# Nanobody mutations against a peptidase S24/S26A/S26B/S26C domain-containing protein

The target is a peptidase S24/S26A/S26B/S26C domain-containing protein from Pseudomonadota.

Target sequence: MSGGGCSELEPYALQVKGDSMSPEFWDGCIIIIDPGAQAVNGAYVVIDYDGDTIFRQFIVEGERRYLKALNEEYPVTELTGSFNVRGIVVQRAGRRRSQHKHCV

Starting nanobody, numbered sequentially along the chain: QVQLQESGGGLVQPGGSLRLSCAASGSTSSIDVMGWYRQDPGKGRELVALIDTGGNTYYAGSVKGRFTISRDNAKNTVYLEMSSLKPEDTAVYYCNAANFGPKLSRTQFWGQGTQVTVSS

In silico complex, binder last:
């Protein structure tokens, strides 16, 4: 019975690295992670798999699960071994309206 | 290795305003993002707002439009301007800072908290 202390149940920020989730989540942007949410089909996840931690879209088709990058140049990966979803991305930090665009 | 010092909490009537400040000291050159969490007794902490060095922000839905976060990068200080305060905003507000590392890792630091009480 671990976790007598405070698991990280509150949302928190991480920084995207690389272009695999572009254009929506560009390199260096800040994403908000909810570690308490369960990943469902279509959710954006931060996930440990095959010795790495990556940010992908989680796809469920029947009993099969996949990691899909939004950047089409990245291959779809089927999850066939142990994985750990650290949490789901609930939002990207950013300016709701571009400072150089749509200024009223 | 990073110390965070909050100030500006207090008692305010509903509809009032407060400005919280959080100054970072120590090994501050690596801080990528700063922000505020709040916690009622017996409840989990809620991320209220955050801001990165480029000025990109996030706000919780419960405070959007009423709270504004800003950052003075030269002073390593963030501010939370809270307006139209409601009794539901009563909480201990904690400053938080983080740096980001490889493999989507982070290291974070917490302040001691400052009480905000909204009551008539």
């Amino acid at each position: 019975m671990s976790g007598g202390g405070c698991s990280e149940l509150e949302p928190y920020a991480l920084q995207v690295k690389g272009d695999s989730m572009s254009p929506e989540f560009w390199d260096g942007c800040i994403i908000i992670i909810d570690p308490g949410a369960q990943a469902v089909n279509g959710a954006y996840v931060v996930i440990d798999y095959d010795g790495d931690t990556i940010f992908r879209q989680f796809i469920v088709e029947g009993e099969r699960r996949y990691l899909k990058a939004l950047n089409e140049e990245y291959p779809v990966t089927e999850l066939t071994g142990s994985f750990n979803v650290r949490g789901i991305v609930v939002q990207r930090a950013g300016r709701r309206r571009s400072q150089h665009k749509h200024c009223v | 290795q990073v110390q965070l010092q909050e100030s500006g909490g207090g008692l305010v009537q509903p509809g009032g305003s407060l400005r919280l400040s959080c100054a970072a000291s120590g090994s501050t050159s690596s801080i990528d993002v700063m922000g505020w969490y709040r916690q009622d007794p017996g409840k989990g902490r809620e991320l209220v707002a955050l801001i990165d060095t480029g000025g990109n922000t996030y706000y919780a839905g419960s405070v959007k439009g009423r709270f504004t976060i800003s950052r003075d990068n030269a002073k390593n200080t963030v501010y939370l301007e809270m307006s139209s305060l409601k009794p539901e905003d009563t909480a201990v507000y904690y400053c938080n800072a983080a740096n980001f590392g490889p493999k989507l890792s982070r290291t974070q630091f917490w302040g001691q908290g400052t009480q905000v009480t909204v009551s008539s």

Every structure and binding effect here is computed, not measured.

## G to Q at position 54, T to L at position 57

Binder G54 and T57, in CDR2, hydrogen-bond through their backbones to target R95 and G94, respectively. What do larger side chains do here?

Result: Predicted binding is about the same, and the starting design remains the current lead. Q54 only grazes R95. L57 keeps the G94 bond, probably because a link between backbones needs no particular side chain.

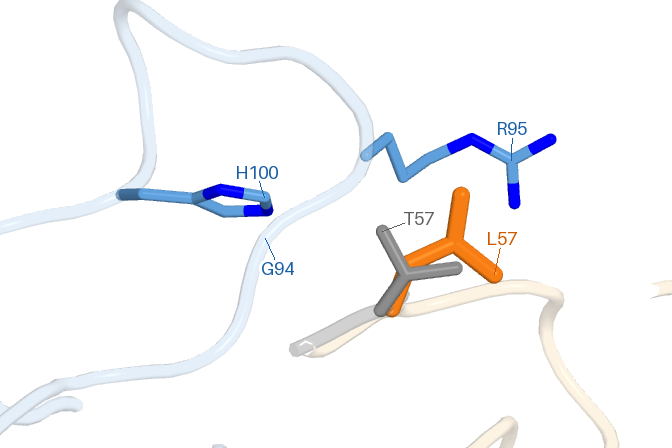
T to L at position 57 near target G94, R95 and H100, with the old side chain gray, the new one orange and target residues blue. Each close-up shows one of several predicted models, with close polar atoms joined by dashes; only those that persist from model to model count as bonds in the text.

## L to P at position 50, L to Y at position 104

Binder L50, in CDR2, rests on target I32, and L104, in CDR3, on target V46, T53 and I54. How does replacing both leucines affect binding?

Result: The variant is predicted to bind more tightly and becomes the current lead. P50 only brushes target A13 and I32. Y104 keeps the leucine's contacts, adds target L14, V16, K17 and F55, and hydrogen-bonds to the K17 backbone. The backbones of binder K103 and Y104 also bond to target R86. A large ring with a polar tip plausibly suits this mostly hydrophobic patch, though the mutations are not separated here.

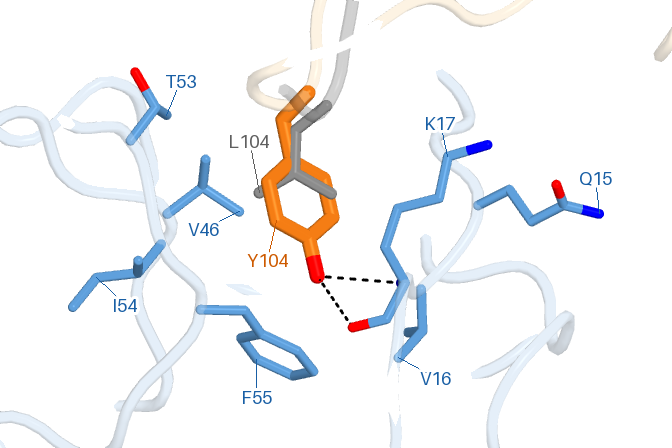
L to Y at position 104, with target V16, K17, V46, I54 and F55.

## N to H at position 56, T to L at position 57

In CDR2, binder N56 lightly touches target G94, while T57 bonds to its backbone. Do a ring and a leucine change anything?

Result: Predicted binding hardly moves, so the current lead stays. H56 lies against target G94 and R95, L57 retains the backbone bond, and binder R45 meets target E10. These additions apparently count for little.

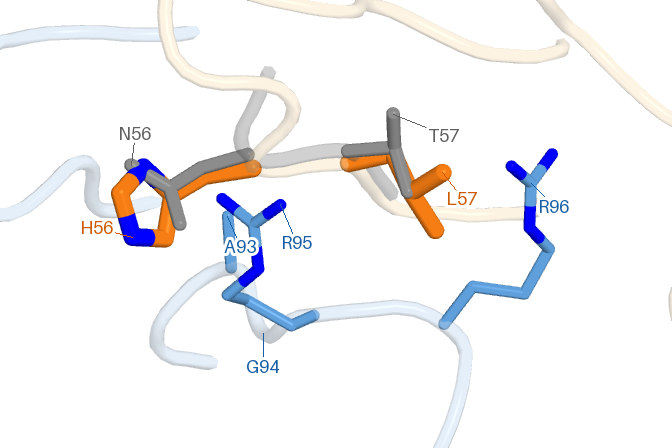
N to H at position 56 and T to L at position 57, with target A93 through R96.

## Y to F at position 58, Y to L at position 104

Binder Y58, in CDR2, contacts target I32, Q91 and A93, while Y104 spans the patch from target L14 to F55. What happens without these tyrosines?

Result: This variant is predicted to bind much more weakly and is dropped. F58 keeps its neighbors and adds target R92. L104 loses target L14, V16 and K17, and the CDR3 bonds to target R86 disappear. Position 104 is the likelier cause, although the missing hydroxyl at 58 may contribute.

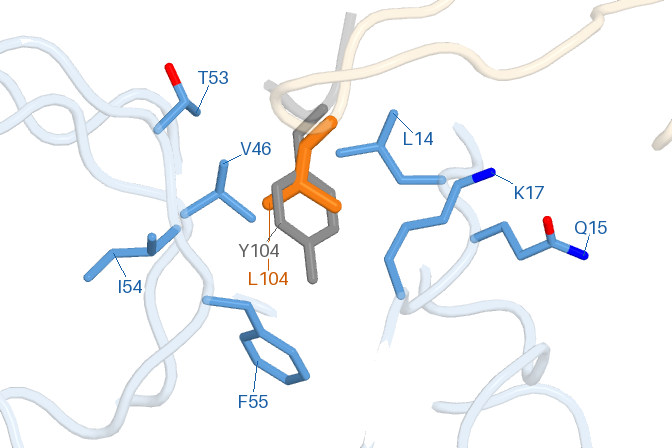
Y to L at position 104, with target L14, K17, V46, I54 and F55.

## G to E at position 101

Binder G101, in CDR3, sits at the edge of target K17. How does an acid fare beside this lysine?

Result: Much weaker binding is predicted, and G101 stays. E101 does form a salt bridge with K17, and binder K103 forms one with target D52 while losing its bond to target R86. These contacts do not explain so large a drop; the loop may need glycine's flexibility.

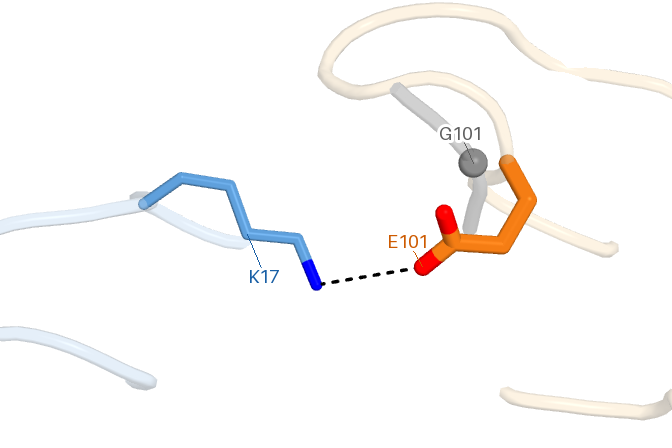
G to E at position 101, with target K17.

## T to I at position 57

Binder T57 pairs its backbone with that of target G94. Does a similarly branched but nonpolar residue make a difference?

Result: The variant is predicted to bind about as tightly as the current lead, which is retained. I57 preserves the bond, while binder R45 and P50 settle against target E10 and A13, respectively. The threonine hydroxyl seems dispensable.

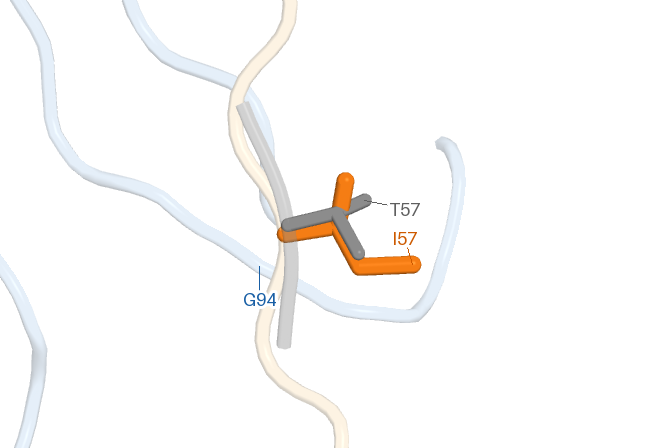
T to I at position 57, with target G94.

## F to I at position 100, Y to N at position 104

Binder F100, in CDR3, covers target A13, L14, Q15 and I30, and Y104 covers the adjoining patch around V46. How does the loop respond to smaller residues?

Result: The pair is predicted to bind much more weakly and is discarded. The binder shifts: I100 moves onto the patch Y104 held, and N104 hydrogen-bonds to target D52 and T53. Binder Y37, in the framework, loses target E10 and P11. The rings probably help fix the pose, though their shares are unresolved.

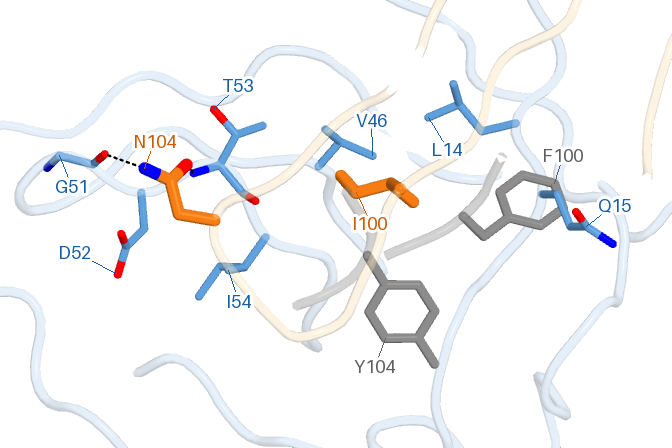
F to I at position 100 and Y to N at position 104, with the old binder laid onto the new pose near target L14, V46, D52 and I54.

## Y to L at position 104, R to N at position 106

Binder Y104 reaches from target V46 to K17, and R106, also in CDR3, lies along target Y12 and L14. What follows from shortening both?

Result: Predicted binding is far weaker, so neither mutation is kept. No reliable bound arrangement emerges, leaving new contacts unknown. Leucine at 104 does dock in the starting design, so the shorter residue at 106 may compound the loss.

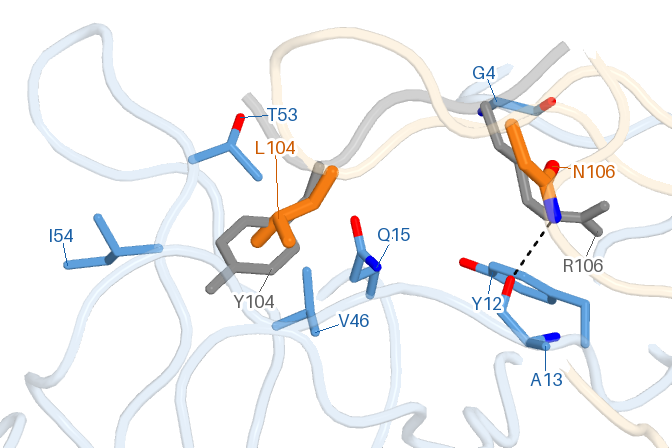
Y to L at position 104 and R to N at position 106, with target Y12, A13, V46 and I54.

## Y to S at position 104

Binder Y104 presses on target residues including V46, I54 and F55, and bonds to the K17 backbone. What does a hydroxyl without the ring do?

Result: Serine is predicted to bind much more weakly, with no trustworthy placement of the binder, and Y104 stays. This lone mutation shows that the position matters. Serine is presumably too small to cover the hydrophobic surface or reach K17.

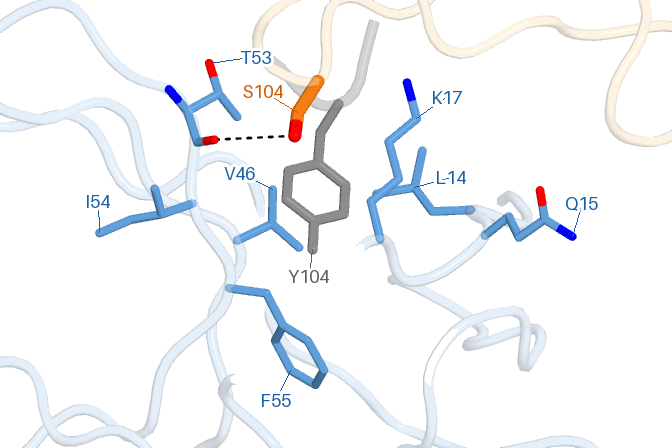
Y to S at position 104, with target L14, K17, V46, I54 and F55.

## N to Y at position 56

Binder N56 makes only a glancing contact with target G94. How does a large aromatic residue fare here?

Result: Tighter binding is predicted, making this variant the current lead. Y56 lies against target W26, A93, G94 and R95, and hydrogen-bonds to R95. Its broad ring likely bridges these loops, reaching W26 as the earlier histidine does not.

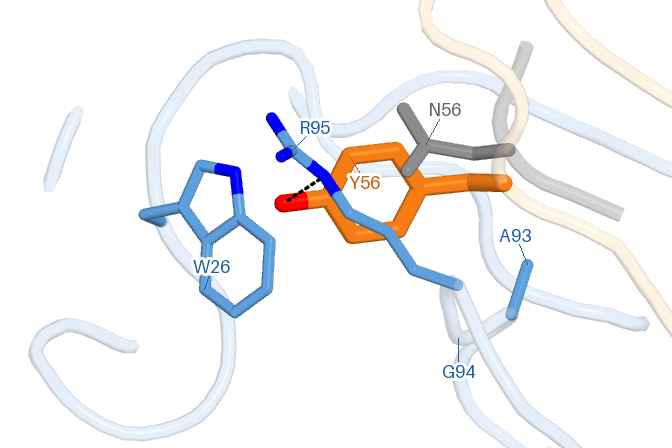
N to Y at position 56, with target W26, A93, G94 and R95.

## F to H at position 100, R to Y at position 106

Binder F100 sits on target A13, L14 and Q15, and R106 on target Y12 and L14. What do these two new rings bring?

Result: The variant is predicted to bind far more weakly and is set aside. Binder H100 loses A13, and Y106 loses Y12. The pose moves, pulling binder Y37 and L47 off target E10 and P11. Either the more polar histidine or the stiffer tyrosine could be a poor match for this strand.

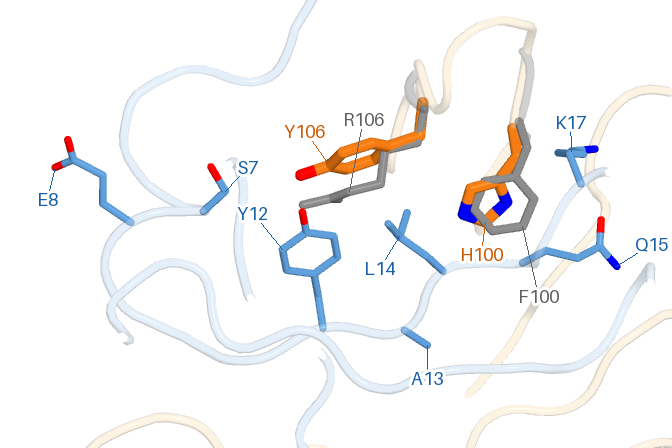
F to H at position 100 and R to Y at position 106, with target Y12 through Q15.

## P to F at position 50

Binder P50 nestles against target A13. What does extra bulk do here?

Result: With phenylalanine, the binder is predicted to bind more weakly, so P50 stays. F50 adds target I30, I32 and A93, but binder L47 loses target P11 and Y12, and binder D52 loses target I30. The ring may act as a wedge, displacing its neighbors.

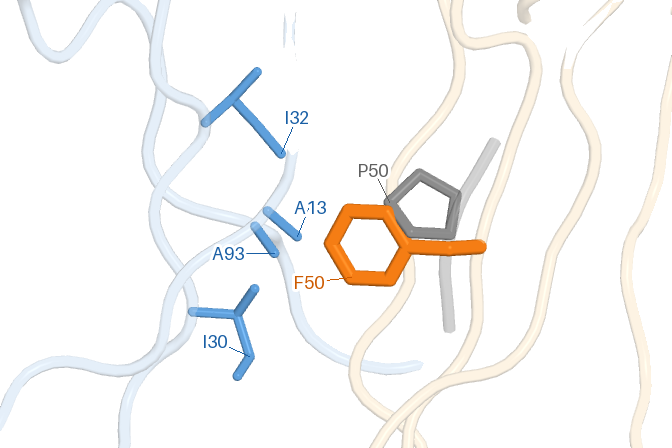
P to F at position 50, with target A13, I30, I32 and A93.

## R to Q at position 106

Binder R106 stretches along target Y12 and L14. How does a shorter, neutral side chain compare?

Result: Binding is predicted to weaken, and R106 is retained. Q106 merely skims target Y12, A13 and L14, and binder Y37 loses target E10. Arginine's length and flat tip probably fit this strand better.

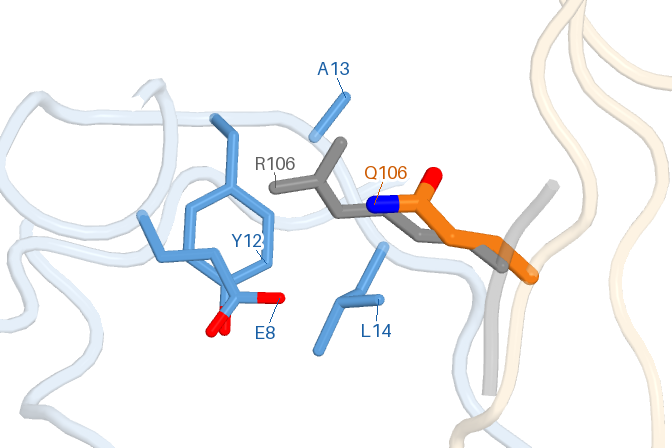
R to Q at position 106, with target E8, Y12, A13 and L14.

## Y to E at position 56, R to H at position 106

Binder Y56 bridges target W26 and A93 through R95, while R106 contacts target Y12 and L14. What do an acid and a histidine do in their places?

Result: This combination is predicted to bind much more weakly and goes no further. The pose shifts, and E56 only grazes target A93 and G94, whereas H106 still meets Y12 and L14. Losing the ring at 56 is a likely cause, but the histidine may share responsibility.

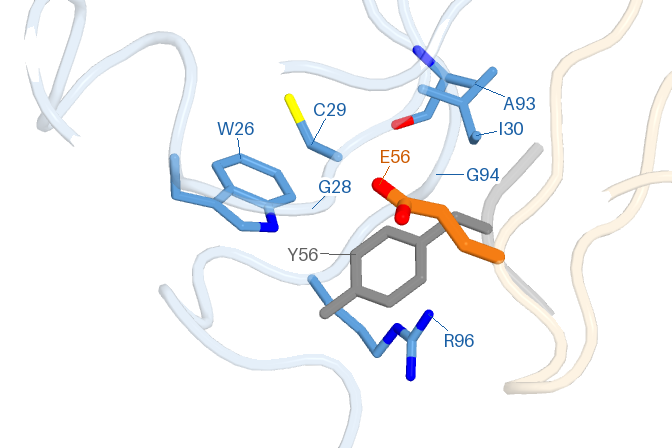
Y to E at position 56, with target W26, A93, G94 and R96.

## Y to M at position 58

Binder Y58 leans on target I32 and Q91. How does a flexible hydrophobic chain compare with the ring?

Result: The variant is predicted to bind more weakly, leaving the current lead unchanged. M58 also reaches target I30, R92 and A93, but the binder shifts, breaking the bond from its T57 to target G94 and lifting its L47 off target P11 and Y12. The rigid ring may keep CDR2 aligned.

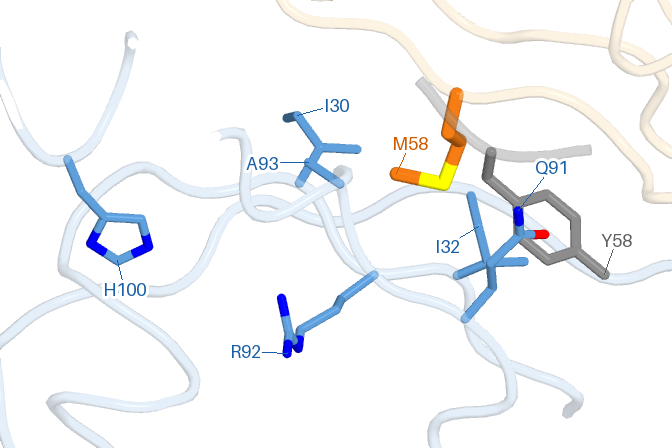
Y to M at position 58, with target I30, I32, Q91, R92 and A93.

## P to K at position 50, Y to R at position 58

Binder P50 touches target A13, and Y58 touches target I32 and Q91. What happens with positive charges at both positions?

Result: Far weaker binding is predicted, with no dependable docked structure, and both mutations are dropped. Burying charges against this largely nonpolar surface is probably costly, though either mutation could dominate.

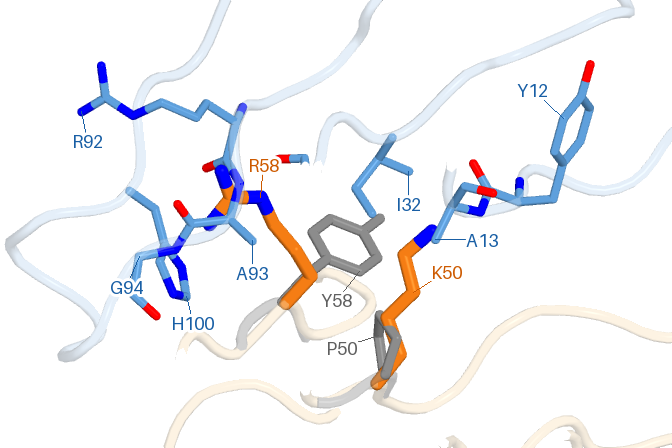
P to K at position 50 and Y to R at position 58, laid onto the earlier design's pose near target A13, I30 and I32.

## G to R at position 54, T to E at position 57

Binder G54 just brushes target R95, and T57 bonds to the target G94 backbone. How do charged residues fare at these positions?

Result: The variant is predicted to bind more tightly and becomes the current lead. R54 hydrogen-bonds to the target G28 backbone. E57 keeps the G94 bond and forms a salt bridge with target R96, which also bonds to binder Y59 and the backbone of binder I69. Binder R106 loses target L14. An acid plausibly suits this arginine-bearing loop in a way leucine and isoleucine cannot, but neither mutation is tested alone.

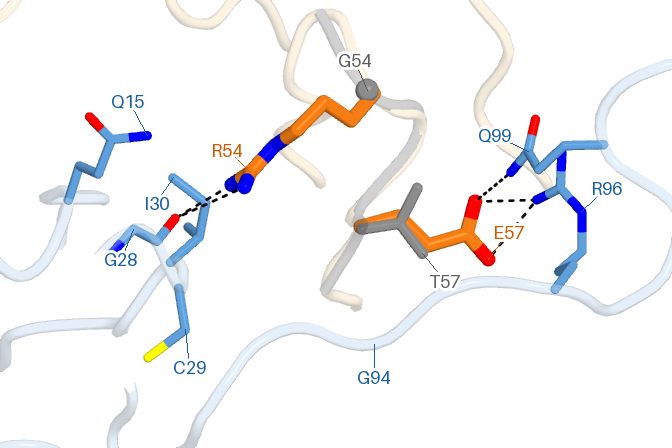
G to R at position 54 and T to E at position 57, with target G28, G94 and R96.

## What the predictions favor

This last variant is the best overall, predicted to bind much more tightly than the start. It carries P50, R54, Y56, E57 and Y104.

Final sequence: QVQLQESGGGLVQPGGSLRLSCAASGSTSSIDVMGWYRQDPGKGRELVAPIDTRGYEYYAGSVKGRFTISRDNAKNTVYLEMSSLKPEDTAVYYCNAANFGPKYSRTQFWGQGTQVTVSS

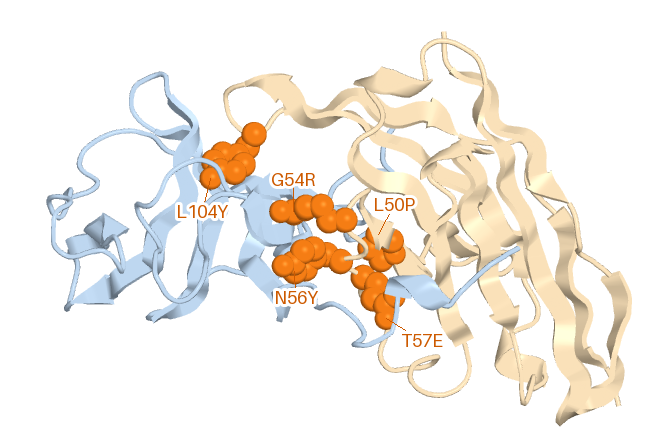
The final complex, with the target pale blue, the binder pale orange and side chains that differ from the start as orange spheres.

In CDR3, the predictions favor tyrosine at 104, covering the target patch around V46, I54 and F55 and bonding to the K17 backbone. They also favor glycine at 101, a long arginine at 106 against target Y12 and, less certainly, phenylalanine at 100 over target A13 through Q15.

In CDR2, they favor a compact residue at 50 and tyrosines at 56 and 58, facing target W26 and I32, respectively. Arginine at 54 and glutamate at 57 are favored as a pair, engaging target G28 and R96. Framework Y37, R45 and L47 hold target E10 and P11.

The predictions argue against shrinking position 104, placing an acid at 101, crowding 50, or putting positive charges at both 50 and 58. Extra contacts appear to offer little when they cost neighboring residues their hold.